Substitutions in a minibinder designed against a TlpA family protein disulfide reductase

An arginine on a loop stood out in an otherwise helical, lysine-rich site on the target, a TlpA family protein disulfide reductase from Verrucomicrobiaceae. All structures and binding outcomes described here were predicted by computation, and none was measured experimentally.

Target sequence: MKKALFVCALLALPGLGLAKDKKEETAVPSASVDQVRWGTPANEAAFDKDQLKGKVVVVEQWGVHCAPCIASLPNLAKMAKTYEKSGLVIVGLESQNGSKEEITKLINDARVKYPIQSGGSVPVSSSGIPHALVFGADGKLTWHGNPHDEDFEKEVKKALREAKAGAKTESKL

Starting binder, 72 residues: SEELEREIEELERQLAELADLIMGIDPDDPDYEAKMAELEEQLPEYEERIEALHEAYDALYEKYLREKAANQ

Structure prediction before any mutation:
């Protein structure tokens, strides 16, 4: 399934840059994970901002009344478990003032086990939610956008590969 | 259900280890594409097994709720 989606994203790379390949057109804004303003815990998952160092961090803005946000939760839950050993941390920021009961039902239905917070804010704006930010292991923003975008998981994996390569170089020095 | 939870956790651990092996493949390896294809092919199998166990867990929980409601 996911392998078939990559073909469409790559075909827009003619040499003129006028192929309307939006991936190559816009630089990622300069931002750091240290600029995230964390909210308050909304689930039982432990959160410690000091344990984010050296991790690829995904921050996902969502809401209890946002159908496409709710649709994204099962895949995020899967990614968090699948890439945990590779150094991925996901944190969700619920931004529609959901009650504890509303949040708990939705995250349990999606099998989310990563930290969920009420409120908080991110250093990069978007036109709406769901909105995901990918920070590399060095804390720098590497991508942001809609987590339904086929590039989201690709960019997370890219950040994880870069983190792994950096760790090898650092340990040899 | 305790056994099911342990099986899910073990499969999730194995999936995470497989994903980490994939992340560690040297992109300059002359066999990169073959190694990637072999390992990435295994990911859906783990995902399917995990989902099947979750469905079994959910079925047991639904049965519990029906029996609890019938006794009240």
């Amino acid at each position: 399934m996911k392998k078939a989606l990559f073909v469409c994203a790559l075909l827009a790379l003619p040499g003129l840059g006028l192929a309307k390949d939006k991936k190559e057109e816009t630089a990622v804004p300069s931002a750091s994970v240290d600029q995230v303003r964390w909210g308050t815990p909304a689930n039982e998952a432990a959160f410690d901002k000091d344990q984010l160092k050296g991790k690829v961090v995904v921050v996902e803005q969502w809401g209890v009344h946002c159908a496409p946000c709710i649709a994204s939760l099962p895949n995020l839950a899967k990614m968090a478990k699948t890439y945990e050993k590779s150094g991925l941390v996901i944190v969700g920021l619920e931004s529609q003032n959901g009650s504890k009961e509303e949040i708990t039902k939705l995250i349990n239905d999606a099998r989310v086990k990563y930290p969920i917070q009420s409120g908080g804010s991110v250093p990069v704006s978007s036109s709406g939610i769901p909105h995901a930010l990918v920070f590399g292991a060095d804390g720098k923003l590497t991508w942001h956008g809609n987590p339904h975008d086929e590039d989201f998981e690709k960019e997370v994996k890219k950040a994880l590969r870069e983190a792994k390569a950096g760790a090898k170089t650092e340990s040899k020095l | 259900s305790e056994e099911l939870e342990r099986e899910i956790e073990e499969l999730e651990r194995q999936l995470a280890e497989l994903a980490d092996l994939i992340m560690g493949i040297d992109p300059d390896d002359p066999d990169y594409e073959a190694k990637m294809a072999e390992l990435e092919e295994q990911l859906p199998e783990y995902e399917e097994r995990i989902e099947a166990l979750h469905e079994a867990y959910d079925a047991l929980y639904e049965k519990y709720l029906r029996e609890k409601a019938a006794n009240q």

The loop arginine, target R111, was initially held by E51, H54 and D58 on the binder's second helix. The first helix lay along target K81, T82, Y83 and K85, with binder M23 reaching toward target L160. In each round, a script made substitutions in the parent, the best design up to that point, and the variant was compared with it.

In round 1, D58R was predicted to weaken binding greatly, and no reliable pose emerged. The aspartate had formed a salt bridge with target R111, so the substitution probably turned an attraction into a repulsion.

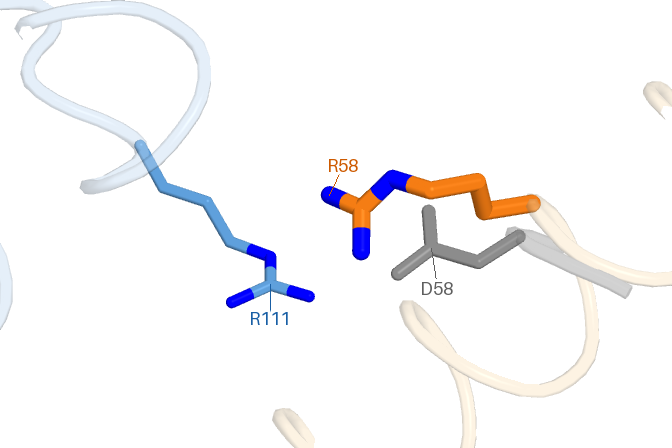
D58R beside target R111, with the old side chain in gray, the new one in orange and target residues in blue. The close-ups each come from a single predicted structure, whose polar contacts are dashed; some don't hold up in repeat predictions, and the text doesn't count them.

Round 2 combined E12R, D26E, H54R and L65Q, and ranked far worse, again without a credible pose. E12 had paired with target K81 and H54 had hydrogen-bonded to target R111, while D26 and L65 had no stable contacts. Two new arginines facing basic residues were a plausible cause, though neither was isolated here.

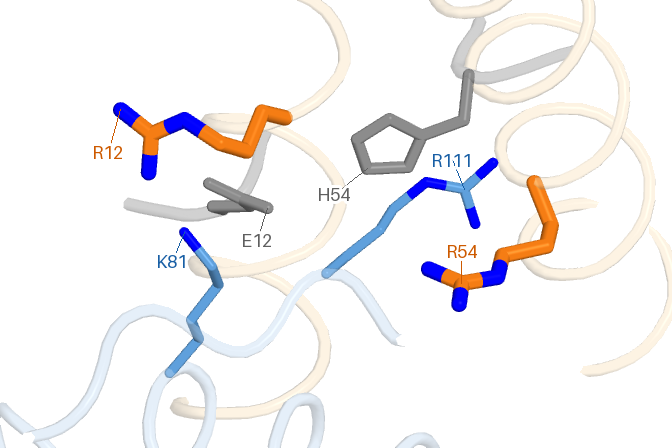
E12R and H54R near target K81 and R111, with the variant laid onto the parent's pose.

With D20K, M23Y, Y32W and H54S in round 3, predicted affinity fell sharply and the binder could not be placed reliably. D20K removed an acid that had bonded to target S86 and K164, and H54S shortened a side chain that had rested on target R111. M23 had been well packed, whereas Y32 had only grazed target R161. The loss could not be assigned to any one change.

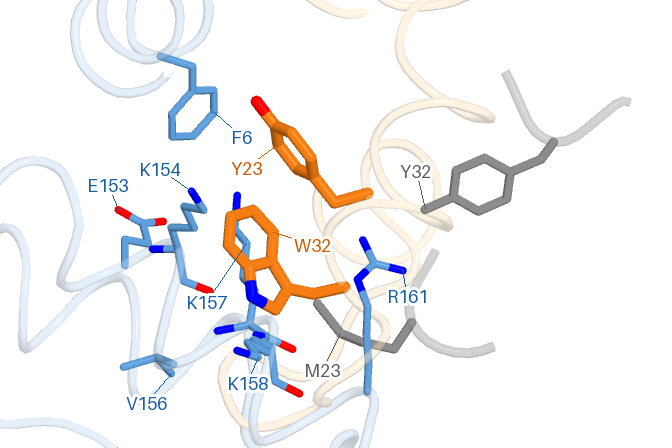
M23Y and Y32W near target E153, K157 and R161, with the variant laid onto the parent's pose.

G24P, in round 4, left predicted binding about the same. The glycine, late in the first helix, had only brushed target K164 and K168; the proline lay against target K157 and R161 in a shifted pose. Binder I22 gained packing on target Y83 and E51 paired with target K78, but packing on target K81, T82 and K85 was lost. Gains and losses may have cancelled, and the parent was kept.

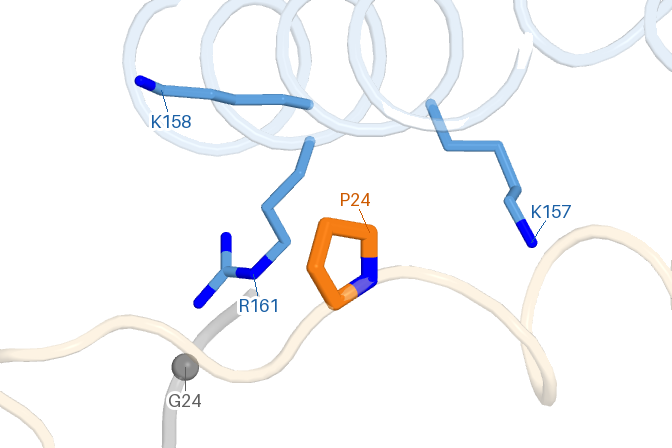
G24P near target K157, K158 and R161, with the parent laid onto the new pose.

Round 5 introduced L15Q, M23Q, G24Q and M36E, which were computed to be highly unfavorable and gave no dependable pose. L15 had rested on target T82, and M23 on target Y83, L160 and the carbon stems of K157, R161 and K164. G24 and M36 had been peripheral. Polar glutamines probably replaced the nonpolar packing poorly, although the changes were not separated.

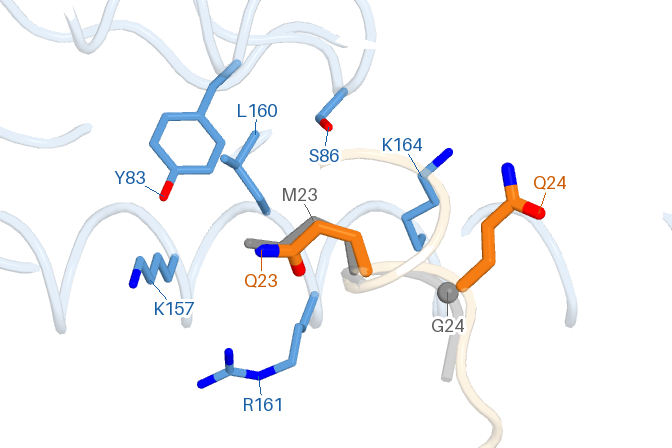
M23Q and G24Q near target Y83, L160, R161 and K164.

The round 6 variant, D20N, M36I, E41F and E51R, was predicted to bind much worse. N20 still lay on target K85, but traded the salt bridge with K164 for a hydrogen bond and lost the bond to S86. R51 lost the glutamate's salt bridge with target R111. I36 still only grazed target R161, and position 41 remained free of stable contacts. Removing acids from a basic site was the likeliest explanation.

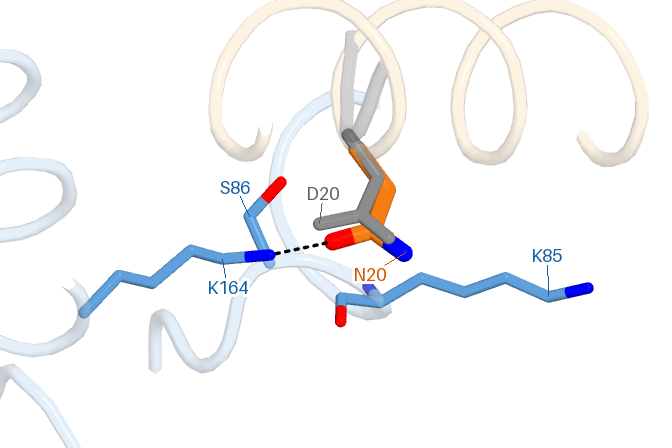
D20N near target K85, S86 and K164.

H54R alone, in round 7, ranked far below the parent. The histidine had packed against and hydrogen-bonded to target R111, whereas the arginine found no lasting partner. The pose shifted, and binder D58, I22 and M23 lost contacts with target R111, R161 and K157, respectively. A long cation next to R111 appeared to disturb the whole interface, which may also have contributed in round 2.

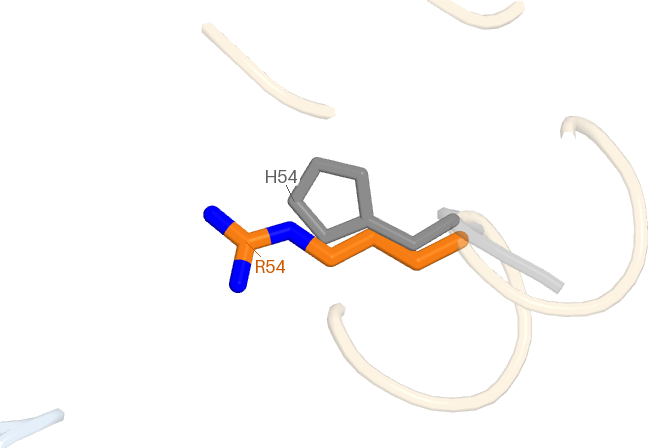
H54R, with the parent laid onto the new pose and no target residue close enough to be drawn.

In round 8, A19V made little difference to predicted affinity. Valine sat on target T82 and Y83 as alanine had, while binder L15 lost its contact with T82. The extra bulk seemed to be tolerated without benefit and was not carried forward.

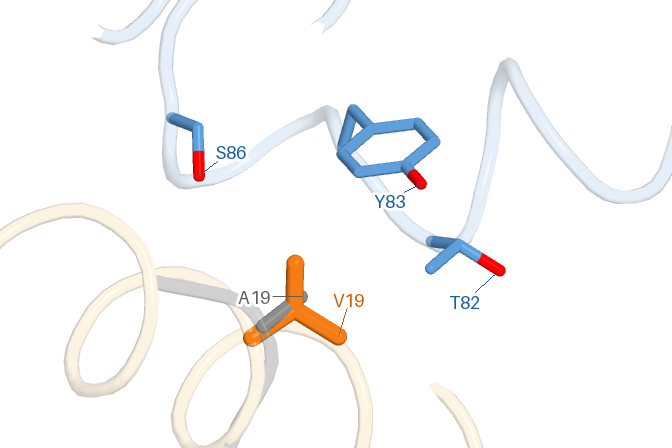
A19V near target T82, Y83 and S86.

Round 9 tested E40V, which was predicted to weaken binding severely and left no reliable pose. E40, on the second helix, had made no stable contact with the target, so the contacts did not explain the result.

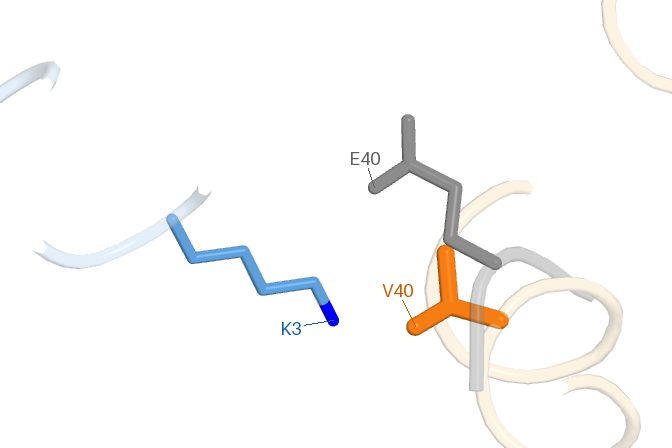
E40V near target K3, with the variant laid onto the parent's pose.

L15F, E17F, I22L and M23R together ranked much worse in round 10, with no credible pose. L15 and E17 had packed on target T82 and K85, and the I22 backbone had hydrogen-bonded to target R161. M23R put a positive charge where methionine had lain among basic residues, a likely mismatch, though the bulky phenylalanines could also have interfered.

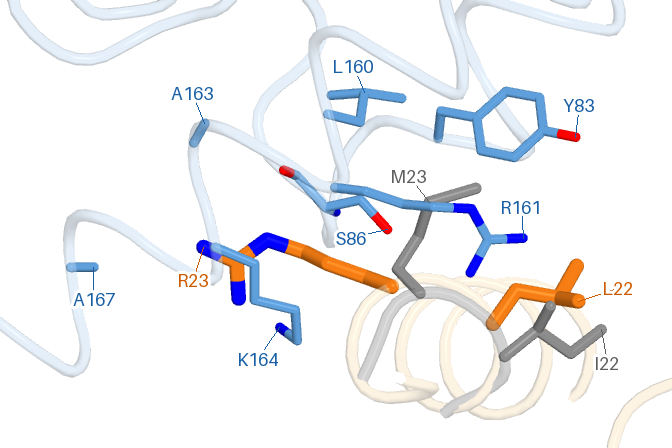
M23R and I22L near target Y83, L160, R161 and K164, with the variant laid onto the parent's pose.

For A19Y, D20L, E47W and E51Y in round 11, predicted affinity fell steeply. The binder adopted a different pose. Y19 left target T82 and Y83 for A67, I70 and L106, and L20 left target K85, S86 and K164 for A67. W47 covered target I70, P74, D109 and A110, where the glutamate had only grazed K78. Y51 packed on target R111 in place of a salt bridge. The new nonpolar contacts apparently did not repay the loss of the original arrangement.

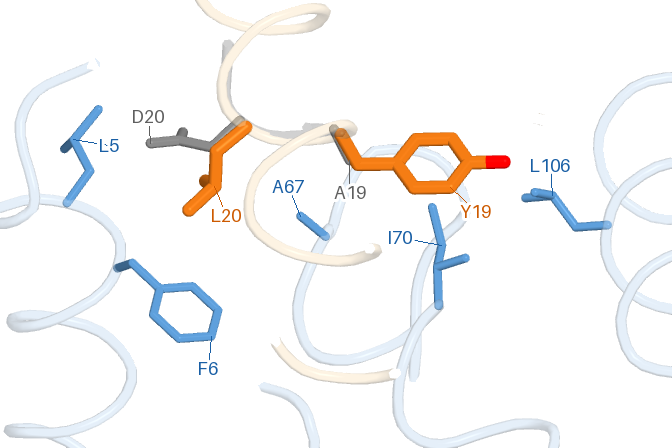
A19Y and D20L near target A67, I70 and L106, with the parent laid onto the new pose.

Round 12 brought A16Q, D20F, M23F and H54R, a set computed to be strongly unfavorable and lacking a dependable pose. It enlarged A16, which had sat lightly against target K81, T82 and K85, removed the polar bonds of D20 and altered the packing at position 23. Since H54R alone had produced a large predicted loss, little could be concluded about the others.

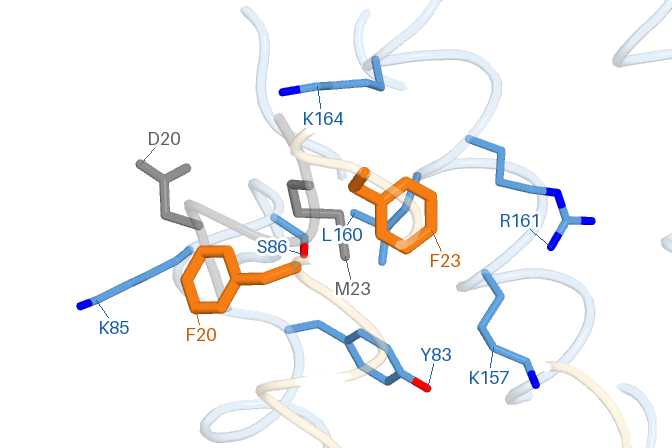
M23F and D20F near target Y83, K85, L160 and K164.

M23L ranked level with the parent in round 13. Leucine kept the packing on target Y83, K157, L160 and R161, lost K164, and hydrogen-bonded to R161 through its backbone. As the pose shifted, binder L15 and P27 gained packing on target K81 and R161, but E17 and D20 left target K85, and D20 lost S86. Another nonpolar side chain thus seemed adequate here, and the parent was retained.

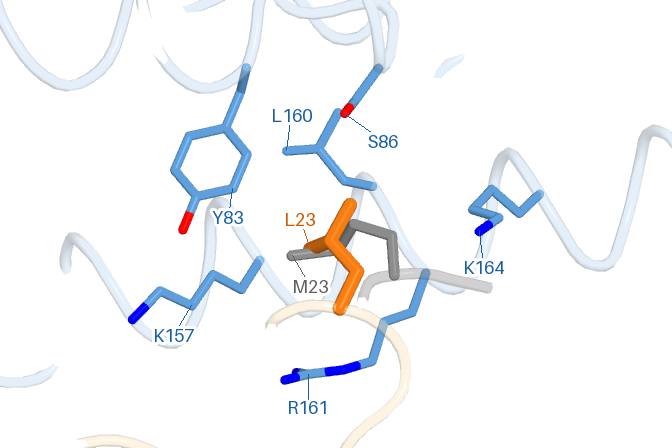
M23L near target Y83, K157, L160 and R161.

In round 14, E12R, D20K, E40K and H54R were predicted to weaken binding drastically, and no reliable pose was found. All added positive charge, and the residues replaced included the partners of target K81, K164 and R111. Repulsion was a reasonable inference, although H54R might have sufficed.

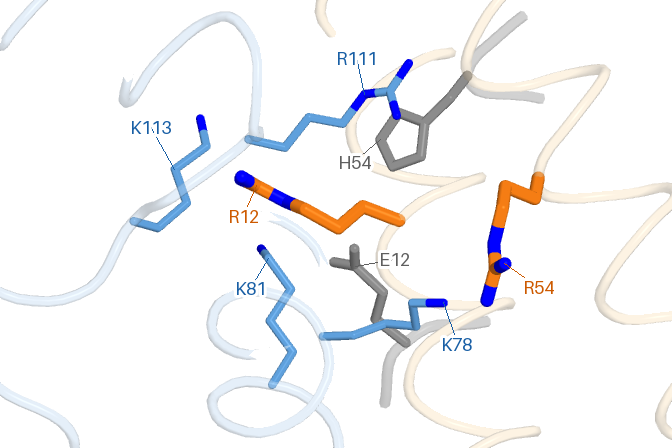
E12R and H54R near target K78, K81, R111 and K113, with the variant laid onto the parent's pose.

The single substitution of round 15, E40R, ranked far worse and gave no credible pose. As with valine, no lost contact accounted for this. Both variants removed a negative charge, so E40 may have aided long-range attraction to the basic site or supported the binder's own fold.

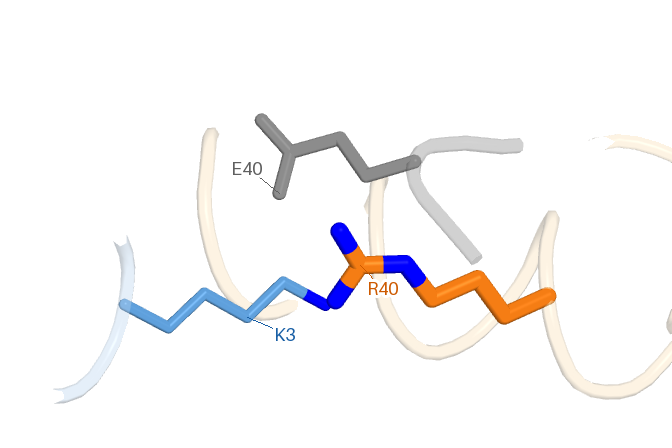
E40R near target K3, with the variant laid onto the parent's pose.

Round 16 combined E5D, M23Y, E41L and E51G, and predicted affinity rose. In a shifted pose, D5 formed a salt bridge with target R111, where E5 had had no partner, while G51 gave up the glutamate's bridge to that arginine. Y23 packed on target Y83, S86, L160 and R161, no longer on K157, and its backbone hydrogen-bonded to K164. L41, like E41, made no stable contact.

Elsewhere, binder I8 came to lie on target R111, and H54 and Y57 on target K78, while D20 and I22 lost their polar bonds to the target. R111 had thus gained partners on the first helix, so the acid at position 51 was apparently replaceable. No single substitution could be credited, and M23Y had also been part of the poorly ranked round 3 variant. This design became the parent, with all four changes.

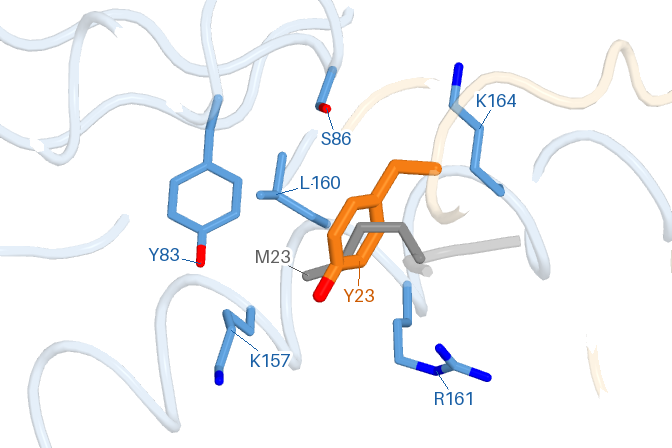
M23Y near target Y83, S86, L160 and R161.

A16V, in round 17, was predicted to bind far worse than this parent. Alanine had packed on target K85, whereas valine lay against target K81 and T82. Binder Y23 gained target K157 and Y61 bonded to the backbone of target A110, while Y64 lost its bond to the backbone of target N108. These exchanges did not clearly explain so large a drop, but a branched side chain may have crowded the closely apposed helices.

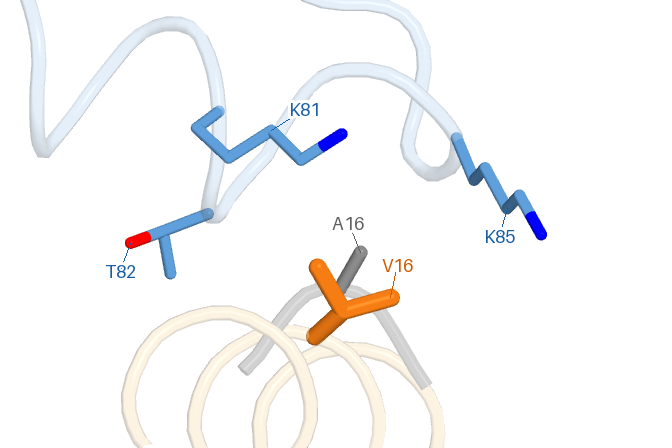
A16V near target K81, T82 and K85.

In round 18, Y64W was predicted to strengthen binding and was carried forward. Tryptophan, late in the second helix, kept the tyrosine's packing on target D109 and R111 but not its hydrogen bond to the N108 backbone. Binder Y61 and L65 gained packing on D109, and Y23 gained target K157 while losing its backbone bond to K164. The broader ring, a good partner for arginine's flat charged group, probably improved packing enough to outweigh the lost bonds.

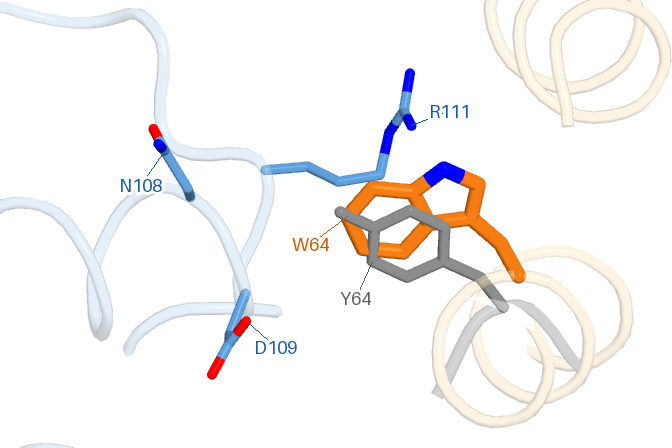
Y64W near target N108, D109 and R111.

The best design overall carried E5D, M23Y, E41L, E51G and Y64W. It ranked far better than the start, and its interface was predicted with confidence.

Final binder: SEELDREIEELERQLAELADLIYGIDPDDPDYEAKMAELELQLPEYEERIGALHEAYDALYEKWLREKAANQ

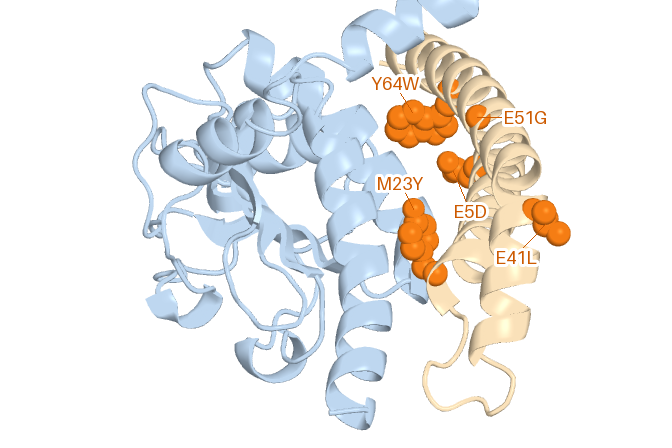
The final complex, with the target in pale blue, the binder in pale orange and the side chains that differ from the start as orange spheres.

Taken together, the predictions favored a binder that met this basic site with acids and broad packing surfaces. Target R111 was served by an acid at binder position 5, a nonpolar side chain at 8 and aromatic rings at 61 and 64, where tryptophan was preferred to tyrosine. Binder L65 and K68 engaged target D109, the latter through a salt bridge. Target K78 was met by H54, Y57 and the acid D58, and target K81 and K85 by E12, E17 and D20. Against target T82 and Y83, the favored pattern was leucine at 15 and alanine or valine at 19, with alanine nearby at 16. Position 23, on target Y83, L160 and R161, accommodated methionine, leucine or, in the final combination, tyrosine.

The predictions disfavored arginine at 54 or 58, valine at 16, and valine or arginine in place of E40, despite its lack of stable contacts. Combinations that added positive charge opposite the target's lysines and arginines, or put glutamine or arginine at 23, also ranked poorly, though their individual effects remained unresolved.